The target was a hemerythrin domain-containing protein from Betaproteobacteria, and the sequence used may represent just one domain of it.

Target sequence: MKRSFPLIQLSREHHTALVLAKRAGTCVGDAAASAALLSRINSEYAPDLLAHFATEERELPGVVAPIAPSLILRLFNEHSQLRAFLARIHAGDVTALQPFGELLAAHVRFEERELFPCFETTSNN

The site lay on a helical surface, where proline, leucine, isoleucine and phenylalanine formed a nonpolar stretch bordered by charged and polar residues. The binder was a 66-residue miniprotein that met this surface with two helices.

Starting design: SEEEKERIMEEIDNIMDVMKRLAELRAAAAQEGDPESERMAYFLAALEAEAAQKMQSLVQKLQALQ

On the binder's first helix, Val18, Leu22 and Leu25 gathered around the target's Phe76, Arg21 formed a salt bridge with the target's Glu57, and Asn14 and Asp17 made hydrogen bonds at the target's Asn77 and Ser80. On the second helix, Met40, Phe43, Leu47 and Glu50 lay along the target from Pro61 to Leu73.

All structures and binding outcomes described here came from computational prediction, with nothing measured. Each round was compared with the parent, the best design up to that point.

## Round 1

Changing valine 18 to isoleucine and glutamate 36 to lysine made predicted binding much weaker. Ile18 touched the target's Phe76 and Asn77 just as valine had, and position 36 had no lasting contact before or after. The contacts did not explain the loss.

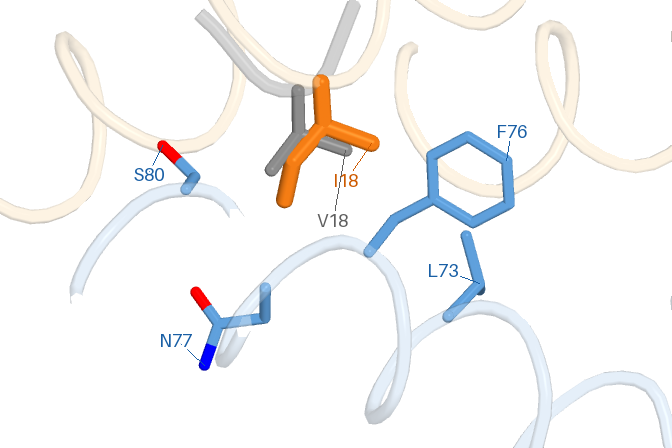
Valine 18 to isoleucine near Leu73, Phe76, Asn77 and Ser80, with the old side chain in gray, the new one in orange and target residues in blue. Dashes in these pictures mark polar contacts in a single prediction; the text goes by what most predictions agree on, which may be fewer bonds.

## Round 2

Arginine 21 to glutamine, with leucine 25 to lysine, came out far behind in the prediction. Gln21 hydrogen-bonded to the target's Arg83 but gave up the salt bridge to Glu57 and the contact with Phe76. Lys25 still reached Phe76 but no longer Glu57. Losing the charge pair and placing a charge beside an aromatic patch may both have been costly.

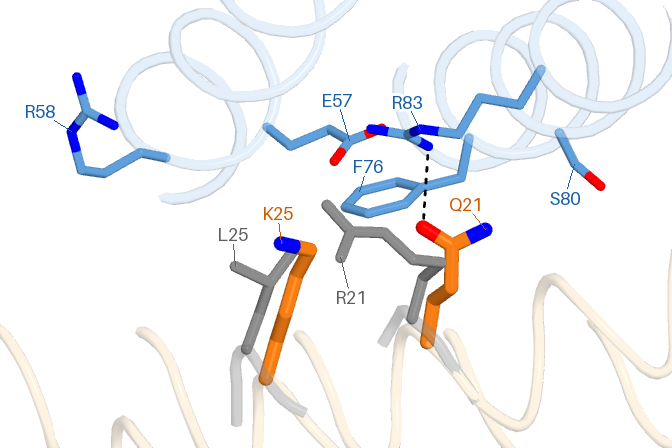
Arginine 21 to glutamine and leucine 25 to lysine, with the target's Glu57, Arg58, Phe76 and Arg83.

## Round 3

Leucine 22 to phenylalanine and glutamate 36 to isoleucine were together predicted to be very damaging. Phe22 kept the target's Phe76 and added Leu73, but the binder's Leu25 lost touch with Glu57. Ile36 stayed clear of the target. The ring may have disturbed a close fit, though the second change could not be excluded.

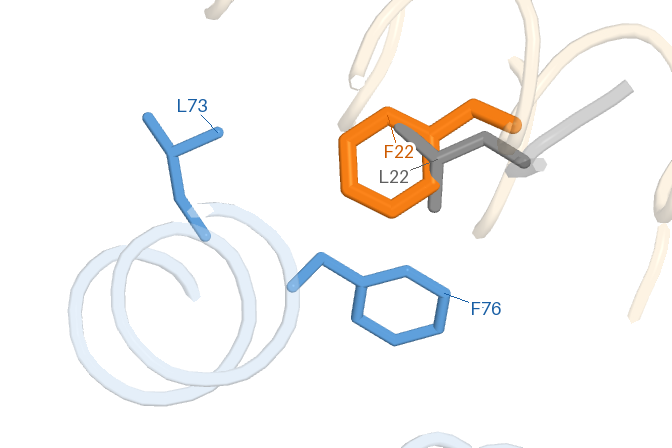
Leucine 22 to phenylalanine beside the target's Leu73 and Phe76.

## Round 4

With arginine 21 changed to histidine and glutamate 36 to serine, the design ranked worse. His21 retained the target's Phe76 but held Glu57 by a hydrogen bond instead of a salt bridge, while Ser36 made no steady contact. Histidine is mostly uncharged at neutral pH and was probably a poorer partner for the carboxylate.

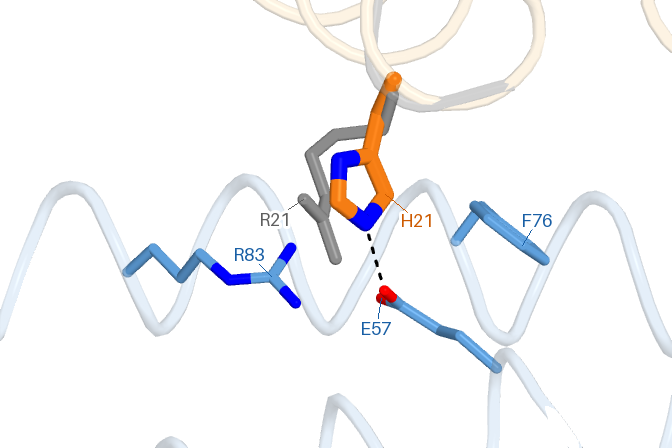
Arginine 21 to histidine among the target's Glu57, Phe76 and Arg83.

## Round 5

Phenylalanine 43 to serine, paired with leucine 44 to lysine, was predicted to destabilize the complex severely. Phe43 had rested against the target's Pro66, whereas the small serine only grazed that region. Lys44 lost leucine's faint contact with Pro61. The binder's Leu47 and Glu50 picked up the target's Ala65 and Pro69 respectively, apparently too little to repay the lost cover over the other prolines.

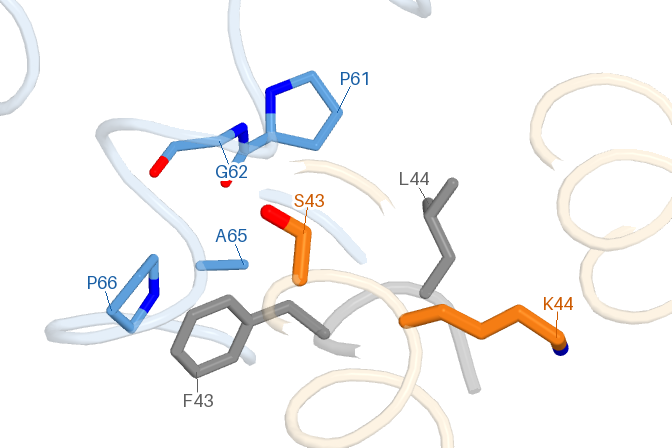
Phenylalanine 43 to serine and leucine 44 to lysine, facing the target's Pro61, Gly62, Ala65 and Pro66.

## Round 6

Predicted binding was far weaker after changing leucine 22 to threonine and leucine 47 to methionine. Thr22 still met the target's Phe76, and Met47 kept Ile72 while trading Pro69 for Phe76. The binder shifted, and its Glu50 came away from the target's Leu73. The two leucines may have helped seat the helices through their particular shapes.

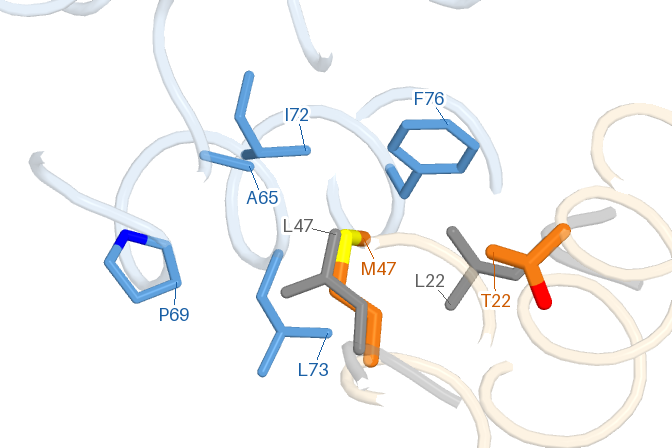
Leucine 47 to methionine and leucine 22 to threonine, with the target's Pro69, Ile72, Leu73 and Phe76.

## Round 7

The variant carrying arginine 21 to tyrosine and leucine 44 to isoleucine ranked much worse. Tyr21 hydrogen-bonded to the target's Glu57 and lay against Phe76 and Arg83, but could not form a salt bridge. Ile44 no longer brushed Pro61. Elsewhere the binder's Asp17 lost its hydrogen bond to Ser80, Leu25 left Glu57 and Met40 left Gly62, suggesting a loosening across the interface.

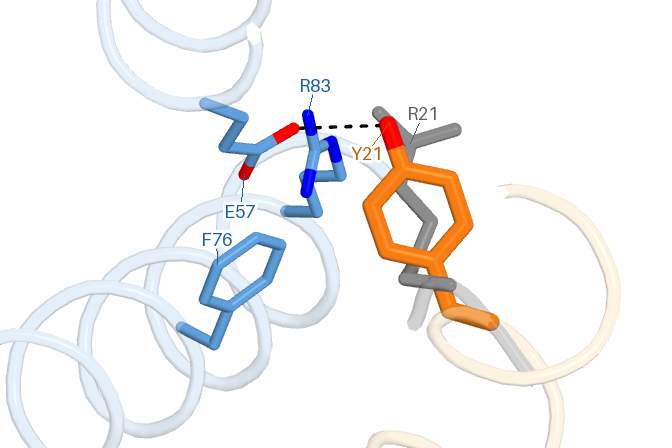
Arginine 21 to tyrosine beside the target's Glu57, Phe76 and Arg83.

## Round 8

Arginine 21 to aspartate, combined with phenylalanine 43 to methionine, fell far behind in the prediction. The binder adopted a different pose, in which neither new residue held on to the target. In the original arrangement, a short acidic side chain would probably have repelled the target's Glu57, and methionine offered Pro66 no flat ring.

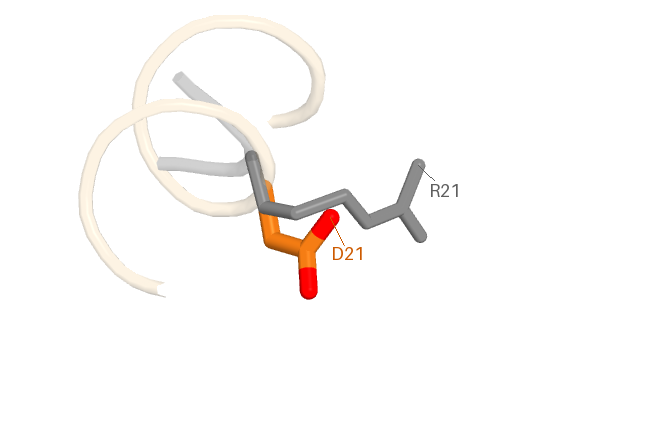
Arginine 21 to aspartate, with the old binder overlaid on the new pose and no target residue near enough to draw.

## Round 9

Changing leucine 25 to phenylalanine and leucine 44 to asparagine was predicted to be highly damaging. The binder could not be placed reliably, so the new contacts were unknown. Leu25 had sat against the target's Glu57 and Phe76, where a rigid ring may have fitted badly, and asparagine removed nonpolar surface near Pro61.

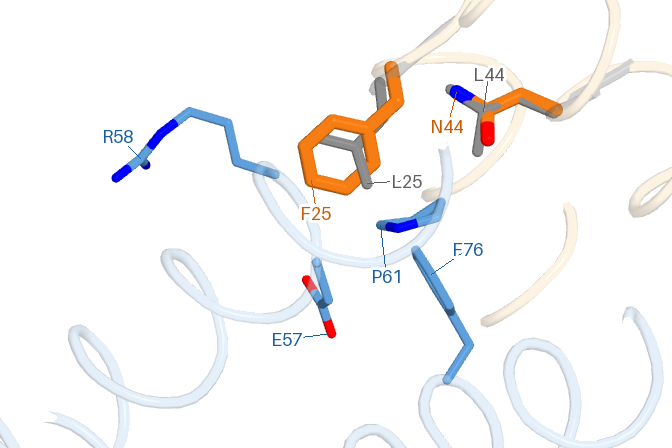
Leucine 25 to phenylalanine and leucine 44 to asparagine, with the target's Glu57, Arg58, Pro61 and Phe76.

## Round 10

Changing isoleucine 15 to tryptophan and phenylalanine 43 to tryptophan made predicted binding stronger. Ile15 had made no lasting contact, but Trp15 reached the target's Leu73 and Asn77. Trp43 kept Pro66 and extended over Ala65. Broad indole rings suit exposed nonpolar surfaces, and both plausibly buried more of the target, although their shares could not be separated. This design became the parent.

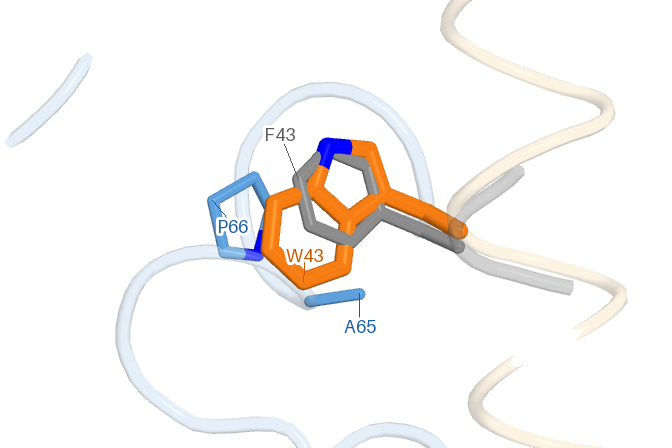
Phenylalanine 43 to tryptophan against the target's Ala65 and Pro66.

## Round 11

Leucine 47 to glutamine and glutamate 50 to tyrosine left the design ranking far worse. No dependable binding arrangement emerged. In the parent, Leu47 had covered the target's Pro69, Ile72 and Leu73, and Glu50 had touched Leu73. A polar amide would suit that greasy patch poorly, though the bulky tyrosine may also have interfered.

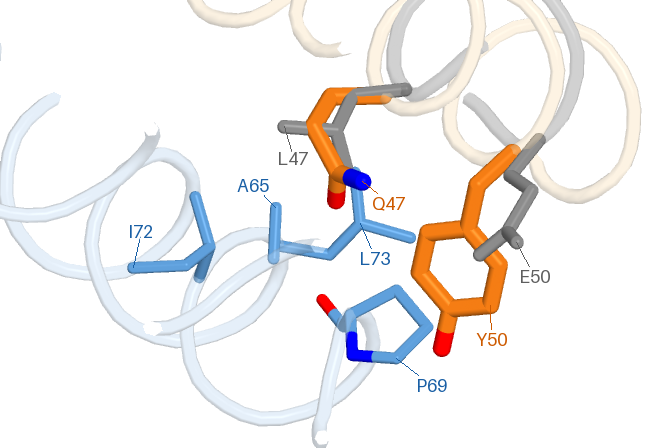
Leucine 47 to glutamine and glutamate 50 to tyrosine, overlaid on the parent's pose near the target's Pro69, Ile72 and Leu73.

## Round 12

Tryptophan 43 to tyrosine, with glutamate 50 to isoleucine, was predicted to be tolerated, ranking about level with the parent. Tyr43 held the target's Pro66 but not Ala65, and Ile50 touched Leu73 as glutamate had. Another aromatic ring seemed adequate at position 43, unless the isoleucine offset a loss there. Neither change was kept.

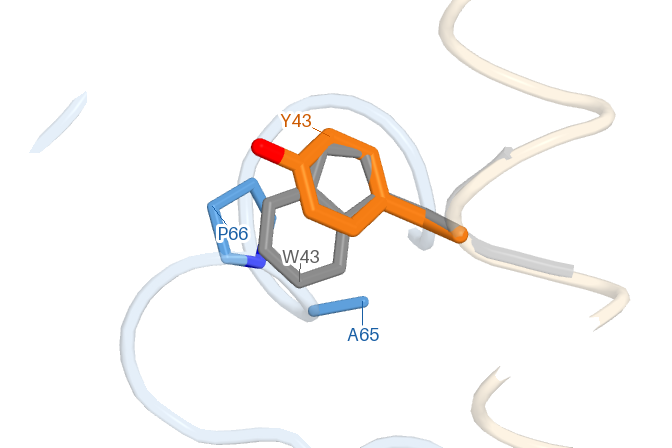
Tryptophan 43 to tyrosine beside the target's Ala65 and Pro66.

## Round 13

Predicted binding was essentially unchanged by glutamine 31 to alanine and glutamate 50 to leucine. Position 31 remained out of contact, while Leu50 added the target's Pro69 to the existing contact with Leu73. The glutamate's charge thus appeared dispensable, but the extra nonpolar contact brought no evident gain. The parent was retained.

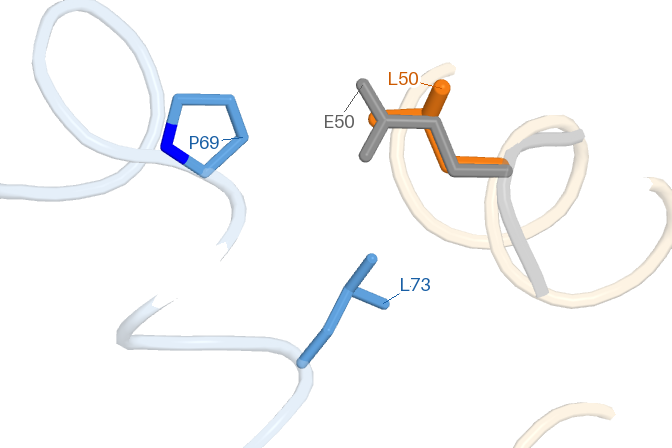
Glutamate 50 to leucine next to the target's Pro69 and Leu73.

## Round 14

Arginine 21 to glutamate and glutamate 50 to arginine were predicted to destabilize the complex greatly. The binder's position became too uncertain to assign contacts. In the parent's pose, Glu21 would have faced the target's Glu57, presumably turning attraction into repulsion. Any effect of Arg50 near Leu73 could not be distinguished.

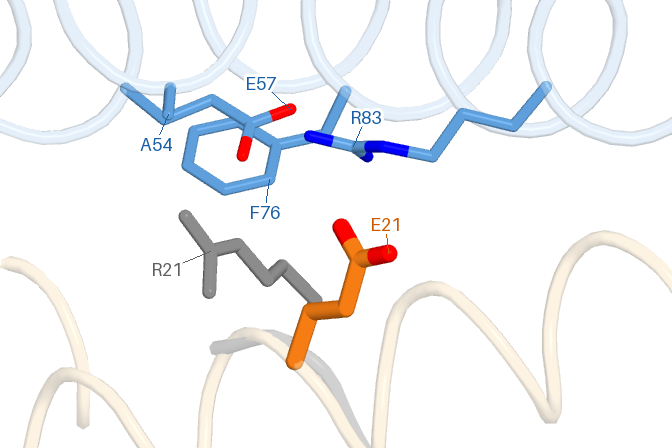
Arginine 21 to glutamate, overlaid on the parent's pose near the target's Glu57, Phe76 and Arg83.

## Round 15

The pairing of leucine 22 to isoleucine with leucine 44 to lysine came out a long way behind in the prediction. Ile22 preserved the contact with the target's Phe76. Lys44 abandoned Pro61, which leucine had contacted in this parent, although the binder's Trp43 now reached it. The loss could have come from lysine's poor match to proline, or from isoleucine branching close to the backbone, which alters shape and is less favorable in a helix.

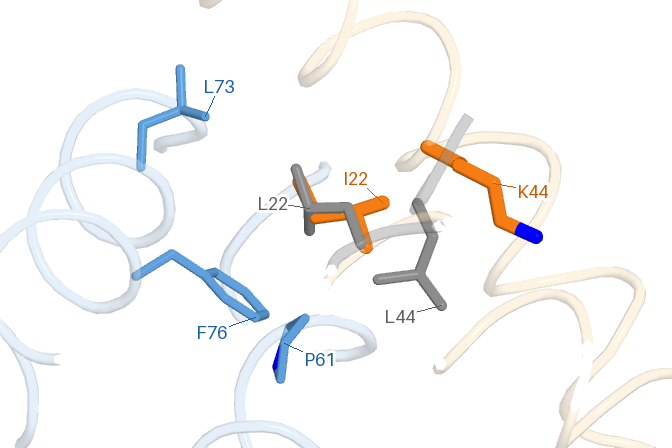
Leucine 22 to isoleucine and leucine 44 to lysine, with the target's Pro61, Leu73 and Phe76.

## Round 16

Alanine 28 to glutamate, together with leucine 44 to tyrosine, was predicted to be advantageous. Where Ala28 had made no steady contact, Glu28 formed a salt bridge with the target's Arg58. Tyr44 kept Pro61 and added a hydrogen bond to the backbone of Glu57. The binder's Leu25 moved from Glu57 to Arg58, and its Arg21 came near the like charge of Arg58. The new polar links probably outweighed that repulsion, though neither was tested alone. Both changes were kept.

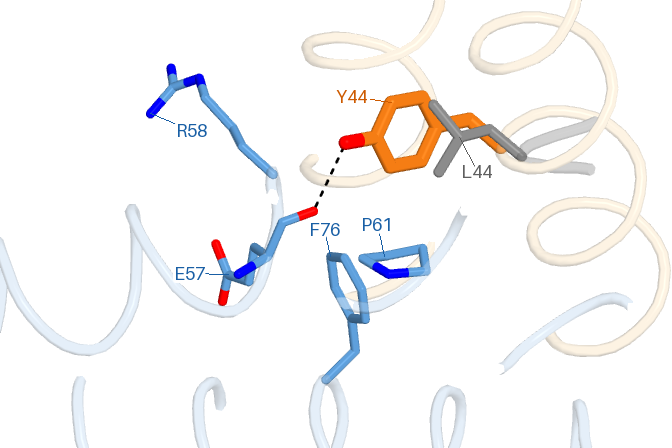
Leucine 44 to tyrosine among the target's Glu57, Arg58, Pro61 and Phe76.

## The resulting design

The best design overall came from round 16 and differed from the start by Trp15, Glu28, Trp43 and Tyr44. It ranked far better than the starting design, and its interface was predicted with confidence.

Final design: SEEEKERIMEEIDNWMDVMKRLAELRAEAAQEGDPESERMAYWYAALEAEAAQKMQSLVQKLQALQ

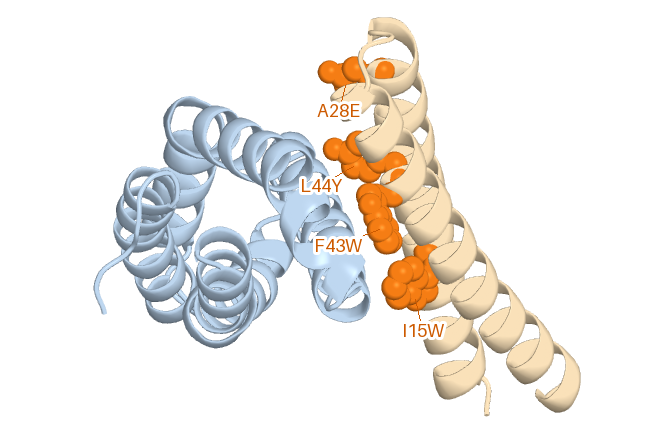
The whole final complex, with the target in pale blue, the binder in pale orange and the side chains that differ from the start as orange spheres.

## What the target favored

The predictions favored a closely fitted aliphatic center on the binder: Val18, Leu22 and Leu25 around the target's Phe76, and Leu47 over Ala65, Pro69, Ile72 and Leu73. Every variant that altered one of these ranked much worse, even with a similar side chain, although each also carried a second change.

Around that center, they favored aromatic residues: Trp15 against the target's Leu73 and Asn77, tryptophan or tyrosine at position 43 against Pro66, and Tyr44 on Pro61 with a hydrogen bond to the Glu57 backbone. The preferred polar partners were Arg21 for the target's Glu57, despite the nearby Arg58 and Arg83, and Glu28 for Arg58, with Asp17 hydrogen-bonded to Ser80. Position 50 accepted glutamate, isoleucine or leucine.

The predictions argued against replacing Arg21 with neutral or acidic residues, removing the ring at position 43, or putting lysine, asparagine or isoleucine at position 44. Changes to Glu36 appeared only in lower-ranking designs, so it too was best left alone, though it made no steady contact with the target.